# Substitutions in an antibody Fv against a CHY-type domain

An arginine, long and positively charged, sat between nearby glutamates in a loop of the target, a CHY-type domain-containing protein from Halobacteria.

Target sequence: MQLVGEIPVYGLEVGPETRCEHYRGERDVVAFRFACCERYYPCFRCHAAVADHEAGGWPETRFDEPSVLCGACGTTLTAPTYLDSDSRCPACEAPFNPGCKDHLEYYLER

Starting Fv: VH: QVQLVQSGAEVKKPGASVKVSCKAFGYIDDHPHMHWVRQAPGQGLEWVGWIDLDEDYIRYAQKFQGRVTMTRDTSISTAYMELSRLRSDDTAVYYCARYQYENHELLVSWGQGTMVTVSS VL: DIQMTQSPSSVSASVGDRVTIACQASQYIYKFVNWYQQRPGKAPQLLIYAAKITSSGVPSRFSGSGSGTDFTLTINSLQPEDFATYYCQQYLKAPRTFGGGTKLEIK

Computed backbone of the complex, before any changes:
Amino acid sequence: MQLVGEIPVYGLEVGPETRCEHYRGERDVVAFRFACCERYYPCFRCHAAVADHEAGGWPETRFDEPSVLCGACGTTLTAPTYLDSDSRCPACEAPFNPGCKDHLEYYLER
Amino acid sequence: QVQLVQSGAEVKKPGASVKVSCKAFGYIDDHPHMHWVRQAPGQGLEWVGWIDLDEDYIRYAQKFQGRVTMTRDTSISTAYMELSRLRSDDTAVYYCARYQYENHELLVSWGQGTMVTVSS
Amino acid sequence: DIQMTQSPSSVSASVGDRVTIACQASQYIYKFVNWYQQRPGKAPQLLIYAAKITSSGVPSRFSGSGSGTDFTLTINSLQPEDFATYYCQQYLKAPRTFGGGTKLEIK
Repeated sequence: MQLVGEIPVYGLEVGPETRCEHYRGERDVVAFRFACCERYYPCFRCHAAVADHEAGGWPETRFDEPSVLCGACGTTLTAPTYLDSDSRCPACEAPFNPGCKDHLEYYLER
Repeated sequence: QVQLVQSGAEVKKPGASVKVSCKAFGYIDDHPHMHWVRQAPGQGLEWVGWIDLDEDYIRYAQKFQGRVTMTRDTSISTAYMELSRLRSDDTAVYYCARYQYENHELLVSWGQGTMVTVSS
Repeated sequence: DIQMTQSPSSVSASVGDRVTIACQASQYIYKFVNWYQQRPGKAPQLLIYAAKITSSGVPSRFSGSGSGTDFTLTINSLQPEDFATYYCQQYLKAPRTFGGGTKLEIK
């Protein structure tokens, strides 16, 4: 478990900016909240590896709640704000890995 | 795509050490892990470990813990694997491998392999 | 550690045959399986990732299926160049363990 500000982030080998065993690039600074346990994980494989339950993505009915964490600055975002962010943190301007948006079915449910 | 070129074959005696190098050429989208995998003659693939090229993050398979050391020199884009206290069952081809995403597709690049022979 | 049990260890087949290779994980790994082809004297090459996504340049006769613990590589209409050894590998977490391999030989 790694704290980013006051937010615990779970997974495998989680760093202070939420890089993990699976993604250690400069832009791999995002963590996602899973509805099944309401915990933040840097990626789907982190959740799959450490949780004892199947992953549940964040439902559209809860898009008004924060569910994305910027590991660079600790701000949290709603899913719509994240999706509109042009792969960059709106608070600190840290670049996000744009490839995470190719796998939204892991993280978001409609 | 990244191209990986490994150092040449080695012949060692039991108890010695070997250090294999793996130099990366070409575009590097990110600083991915460098994996090391070995294959004894006539046998399957065995994951040895990995090293992160950007961070002090290293992971070894349990059976190599205490005998393997992985290092890097980012200035020349080269990773190293050193195996100490060699025994005859360490005879294998040692591969480096690198994973990267390009156009959202997984690509895996392998070095050509380095034969390490341990004999008395 | 996650063990990957691959079967059969070898299979003899003729050009044009359909071959199926199985891989079983010791725990639930979702779809996080790679399949590799290794020709004699060569490094492995990625065929399939995420259980069923074919790597660029891989012929359409190769397909993967499965989820959870049971995975399958299928080769339809074998060609002479397909006679090689095939490995599965889990990549959910380190150590990224391989199956024992399946040697595909010409009958």

All structures and binding effects described here were predicted by computation, and none was measured. The prefixes H: and L: mark the binder's heavy and light chains, and residues without a prefix belong to the target. Numbering is sequential along each chain and follows no antibody scheme. Each mutant was compared with the parent sequence, meaning the best design up to that point.

1. After R to H at position H:59 (CDR-H2) and K to Y at position L:93 (CDR-L3), the predicted interface was less stable. Both substitutions traded a flexible cation for a ring. Neither the start nor the mutant could be placed reliably on the target, so no contact explained the result.

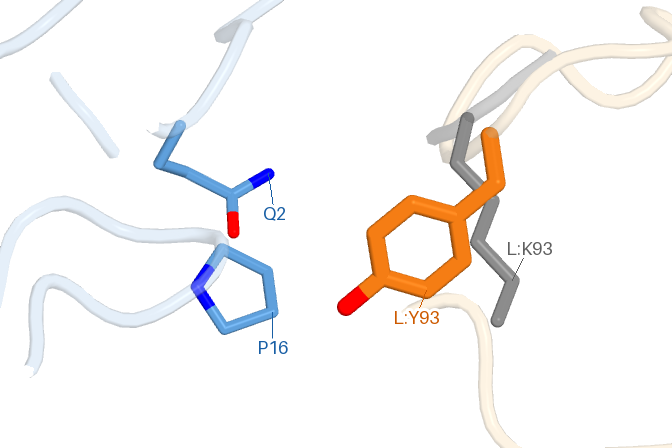
K to Y at L:93 near target Q2 and P16, with the old binder laid onto the new pose, the old side chain gray, the new one orange and the target's residues blue. Throughout, dashed lines are the polar contacts of just the one model drawn; the text goes by what most predictions agree on, which may be fewer bonds.

2. Next to the parent sequence, the mutant with Y to K at position H:57 (CDR-H2) and Y to I at position L:30 (CDR-L1) was predicted to bind worse. Losing aromatic surface may have mattered, but the binding geometry remained uncertain. The starting sequence stayed as parent.

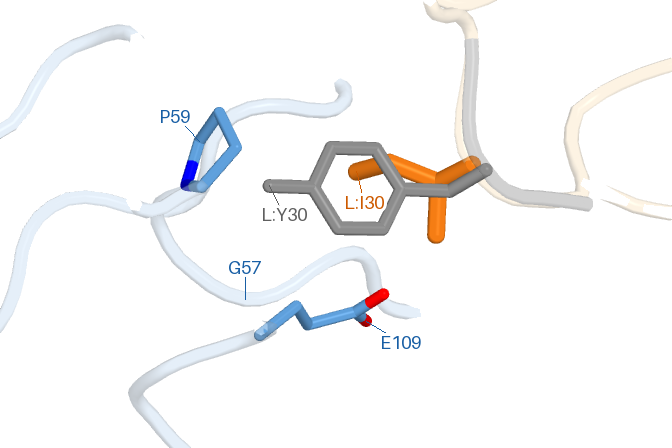
Y to I at L:30 near target G57, P59 and E109, with the old binder laid onto the new pose.

3. Given N to Y at position H:103 and H to Y at position H:104, both in CDR-H3, computed binding rose. A credible pose emerged, in which H:Y103 lay against Y23, G99, C100 and H103 and made a backbone hydrogen bond to the target's H103. H:Y104 rested on D102 and H103. The larger rings plausibly gave the loop a surface to settle on, and both were carried forward.

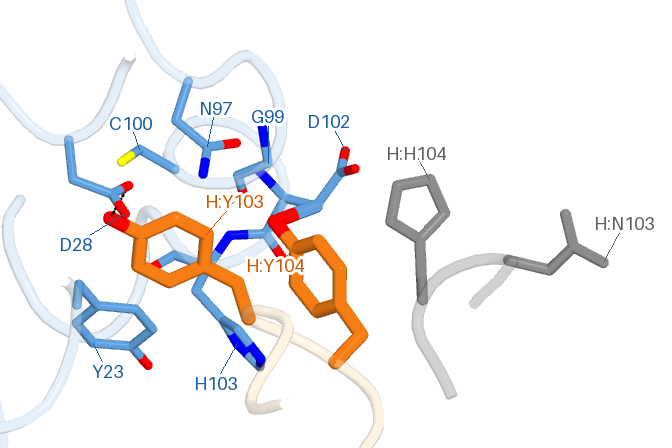
N to Y at H:103 and H to Y at H:104 near target Y23, G99, C100, D102 and H103, with the old binder laid onto the new pose.

4. The substitutions were H to Y at position H:33 (CDR-H1) and R to E at position L:96 (CDR-L3), and the computed verdict was stabilizing. H:Y33 kept the histidine's packing on R24 and added a hydrogen bond to the E21 backbone. L:R96 had sat close to the similarly charged R45, whereas L:E96 made no lasting contact. The new bond, relief of repulsion, or both apparently outweighed the loss of a salt bridge from H:R59 to E13 and some light-chain packing on A48 and A49. Both substitutions joined the parent sequence.

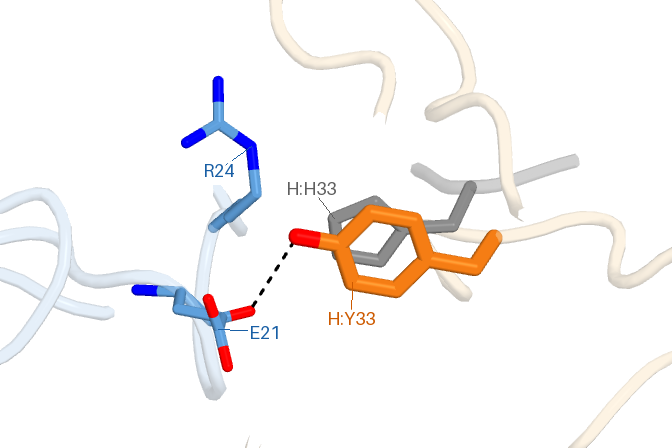
H to Y at H:33, with target E21 and R24.

5. Introducing E to Y at position H:102 (CDR-H3) and F to Q at position L:32 (CDR-L1) gave far looser predicted binding. H:E102 had no regular partner, but L:F32 had packed against F44 and R45 on a target helix. The mutant had no dependable pose, so the lost ring was only a suspected cause. Neither substitution was kept.

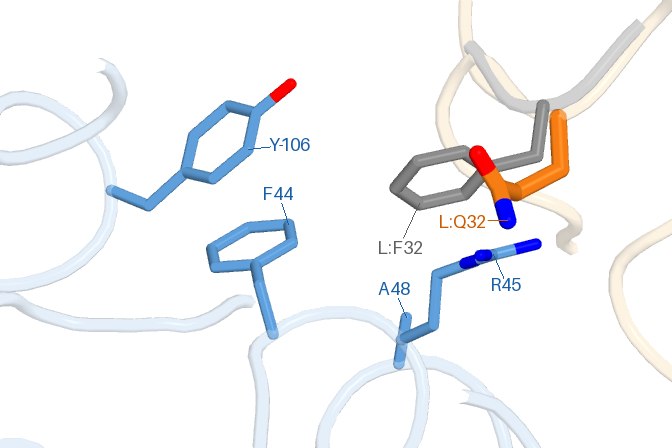
F to Q at L:32 near target F44, R45, A48 and Y106, with the mutant laid onto the earlier pose.

6. After K to I at position L:31 (CDR-L1) and A to T at position L:94 (CDR-L3), the modelled interface was less stable. L:K31 had both lain against Y106 and hydrogen-bonded to it, while the shorter, nonpolar isoleucine only grazed it. L:T94 preserved the backbone hydrogen bond to E21, which made the lysine the likelier loss. The parent sequence stood.

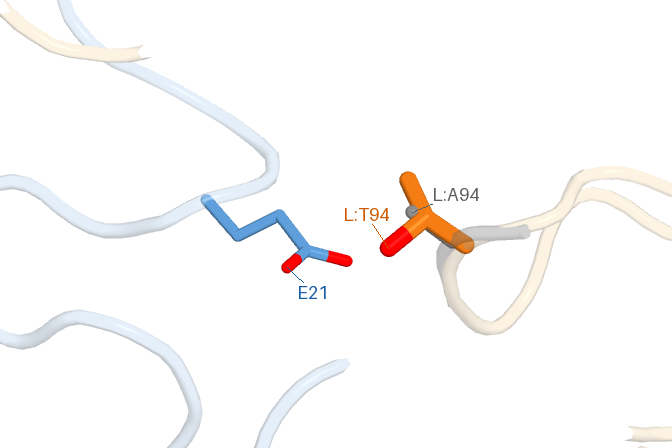
A to T at L:94, with target E21.

7. Compared with the parent sequence, the mutant with E to D at position H:55 (CDR-H2) and Y to E at position H:101 (CDR-H3) was predicted to bind better. H:E55 had made no consistent contact, but H:D55 formed a salt bridge with R24, perhaps because the shorter side chain positioned its charge better. H:101 went from brushing R45 to brushing Y23 and H103, and H:Y104 regained its packing on D102. The salt bridge was an appealing explanation, though it was not tested alone. Both substitutions were carried forward.

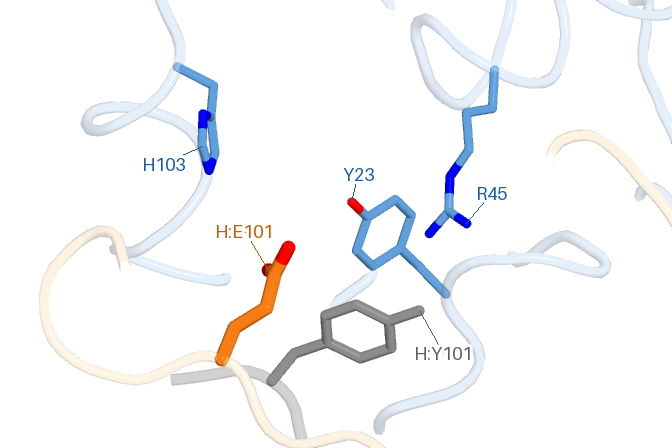
Y to E at H:101, with target Y23, R45 and H103.

8. With E to Y at position H:102 and K to Y at position L:93, expected binding dropped sharply. Neither residue at H:102 held on to the target. L:K93 had packed on L12, whereas the tyrosine met A49. The neighbouring L:A94 lost its backbone bond to E21, and H:Y104 left D102. New packing by H:Y57 and H:Y103 evidently did not compensate, and the mutant was set aside.

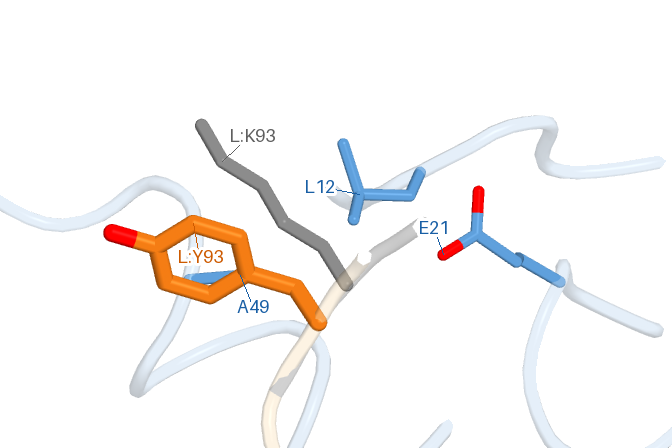
K to Y at L:93, with target L12, E21 and A49.

9. The pair E to Y at position H:102 and F to Q at position L:32 recurred on the newer parent sequence, and the prediction was destabilizing. H:Y102 again found no partner. In a shifted pose, L:Q32 kept F44 and hydrogen-bonded to Y106 but lost R45, while L:K31 lost its hold on Y106. Glutamine seemed a poor replacement for a ring lying against arginine, and the pair was dropped.

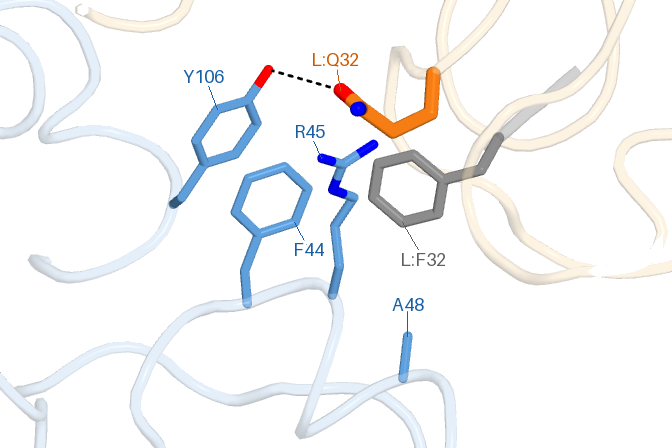
F to Q at L:32, with target F44, R45, A48 and Y106.

10. When H to D at position H:31 (CDR-H1) and F to Q at position L:32 were introduced, modelled binding was much looser. H:H31 had packed on R24, but aspartate did not engage it despite its complementary charge. L:Q32 again gave up R45, and L:K31 again left Y106. Losing ring contacts with both arginines probably cost more than new packing by L:Y30 and L:K93 returned. The parent sequence was retained.

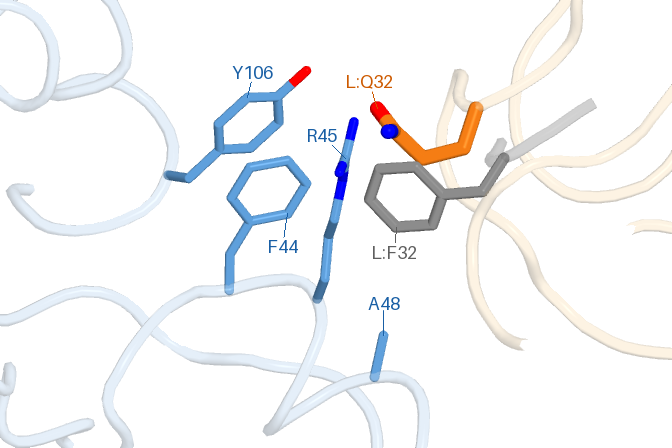
F to Q at L:32, shown beside target F44, R45, A48 and Y106.

11. After Y to R at position H:33 and Y to F at position H:104, the predicted interface was about as stable as before. H:F104 still rested on D102, suggesting that this contact did not need the hydroxyl. H:R33 kept the bond to the E21 backbone but replaced packing on E21 and R24 with a positive charge near R24. New packing of H:Y57 on E21 may have offset that. Neither substitution was adopted.

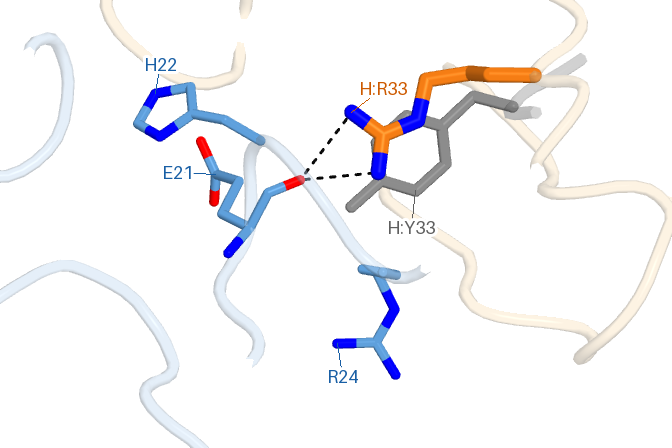
Y to R at H:33, with target E21, H22 and R24.

12. Against the parent sequence, the mutant with H to D at position H:31 and A to T at position L:94 was computed to bind far worse. Aspartate again lost the contact with R24. This time L:T94 only skimmed E21, without the backbone bond, and H:R59 moved its salt bridge from E21 to E13. The grip on the loop bearing E21 and R24 appeared to suffer in both chains, and the mutant was discarded.

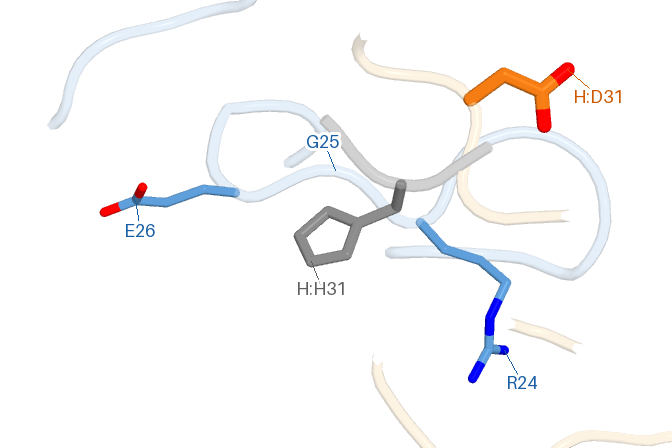
H to D at H:31, with target R24, G25 and E26.

13. Given D to L at position H:55 and Y to N at position L:91 (CDR-L3), predicted binding fell steeply. Uncharged leucine could not maintain the salt bridge to R24. L:N91 retained the backbone hydrogen bond to R45 but lost the tyrosine's packing against it. The pose also shifted, and H:Y104 left D102. Either substitution could have been responsible, and neither was kept.

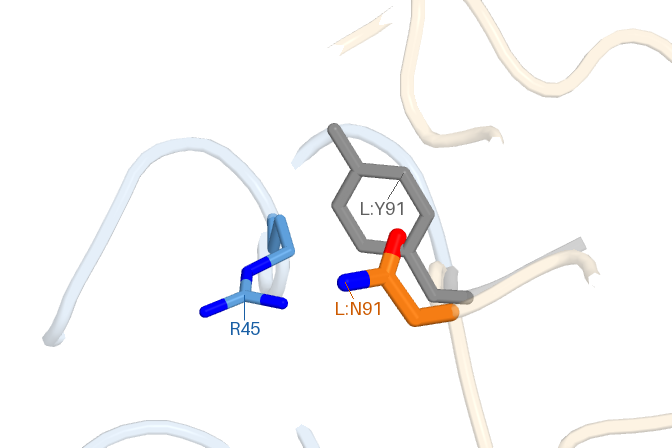
Y to N at L:91, with target R45.

14. For L to P at position L:92 and A to S at position L:94, both in CDR-L3, the computed verdict was strongly destabilizing. L:L92 had nestled against R45, A48 and A49 and made a backbone hydrogen bond to H22, while L:A94 had bonded to E21. Proline lacks an amide hydrogen and restricts the backbone, so it may have disrupted this arrangement, but the mutant's pose was too uncertain to tell. The parent sequence was unchanged.

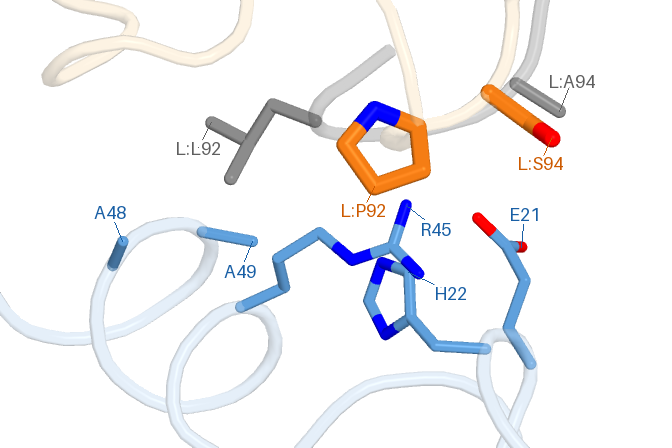
L to P at L:92 and A to S at L:94 near target E21, H22, R45, A48 and A49, with the mutant laid onto the earlier pose.

15. Introducing H to L at position H:31 and A to H at position L:94 led to far looser expected binding. Leucine, like aspartate, failed to replace the histidine against R24. L:H94 kept the backbone bond and packed on E21, but H:Y33 lost its hydrogen bond to that residue, H:W50 its packing and H:R59 its salt bridge. The bulkier side chain may have displaced these heavy-chain partners. The mutant was not carried forward.

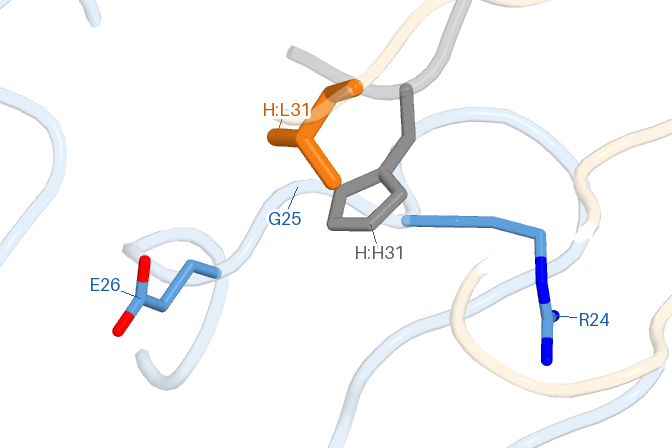
H to L at H:31, with target R24, G25 and E26.

16. After D to E at position H:52 (CDR-H2) and F to Q at position L:32, the modelled interface was much less stable. H:D52 had formed a salt bridge with R24, which the longer glutamate scarcely reached in a shifted pose, hinting again that geometry mattered alongside charge. H:Y33 also lost R24. L:Q32 let go of R45 and took over the hydrogen bond to Y106 from L:K31. The parent sequence stayed.

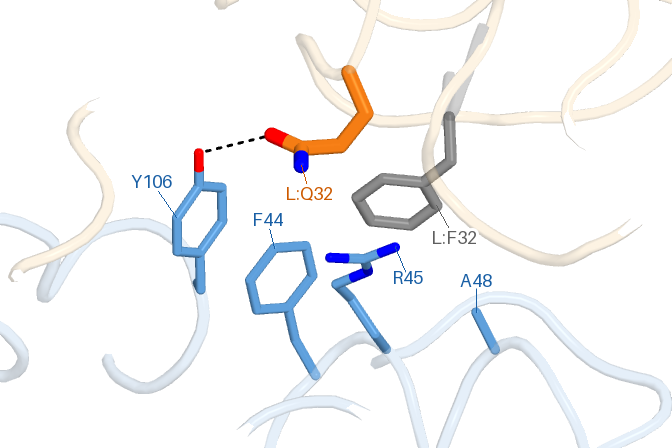
F to Q at L:32, drawn with target F44, R45, A48 and Y106.

17. Next to the parent sequence, the mutant with Y to K at position H:57 and A to T at position L:94 was predicted to bind far worse. H:Y57 had lain against E13 and R24, and L:A94 had supplied a backbone bond to E21. Lysine removed a ring and may have brought a repelling charge near R24, though no trustworthy pose was available to confirm this. Neither substitution was retained.

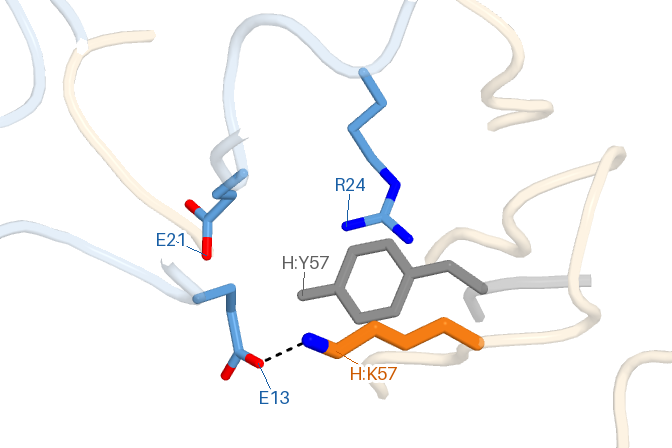
Y to K at H:57, with target E13, E21 and R24.

The best design overall was mutant 7. It carried H:Y33, H:D55, H:E101, H:Y103, H:Y104 and L:E96 and was predicted to bind far better than the start, with moderate confidence in its interface.

Final Fv: VH: QVQLVQSGAEVKKPGASVKVSCKAFGYIDDHPYMHWVRQAPGQGLEWVGWIDLDDDYIRYAQKFQGRVTMTRDTSISTAYMELSRLRSDDTAVYYCARYQEEYYELLVSWGQGTMVTVSS VL: DIQMTQSPSSVSASVGDRVTIACQASQYIYKFVNWYQQRPGKAPQLLIYAAKITSSGVPSRFSGSGSGTDFTLTINSLQPEDFATYYCQQYLKAPETFGGGTKLEIK

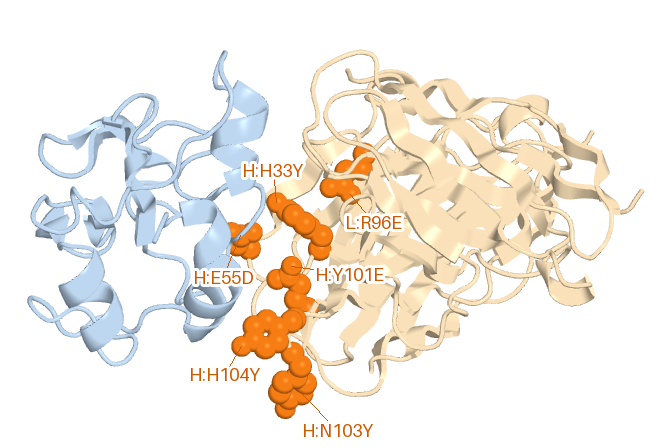
The whole final complex, with the target pale blue, the binder pale orange and the side chains that differ from the start as orange spheres.

Because substitutions came in pairs, the preferences at single positions remained inferences. The predictions favored surrounding R24 with short acids at H:52 and H:55 and rings at H:31, H:33 and H:57, although arginine at H:33 was tolerated in one pairing. Nearby, E21 was held by a hydrogen-bond donor at H:33, the ring of H:W50, the charge of H:R59 and the backbone of a small alanine at L:94.

Along the helix from F44 to A49, the predictions favored aromatics at L:30, L:32 and L:91, leucine at L:92 and no positive charge at L:96. They also favored lysines at L:31, against Y106, and at L:93, against L12. Either tyrosine or phenylalanine at H:104 served to cover D102, whereas H:Y103, whose contacts varied, had a less certain role. The changes to avoid were removing the rings at H:31, H:57, L:32 or L:91, lengthening or neutralizing the aspartates beside R24, and putting proline or extra bulk into L:92 through L:94.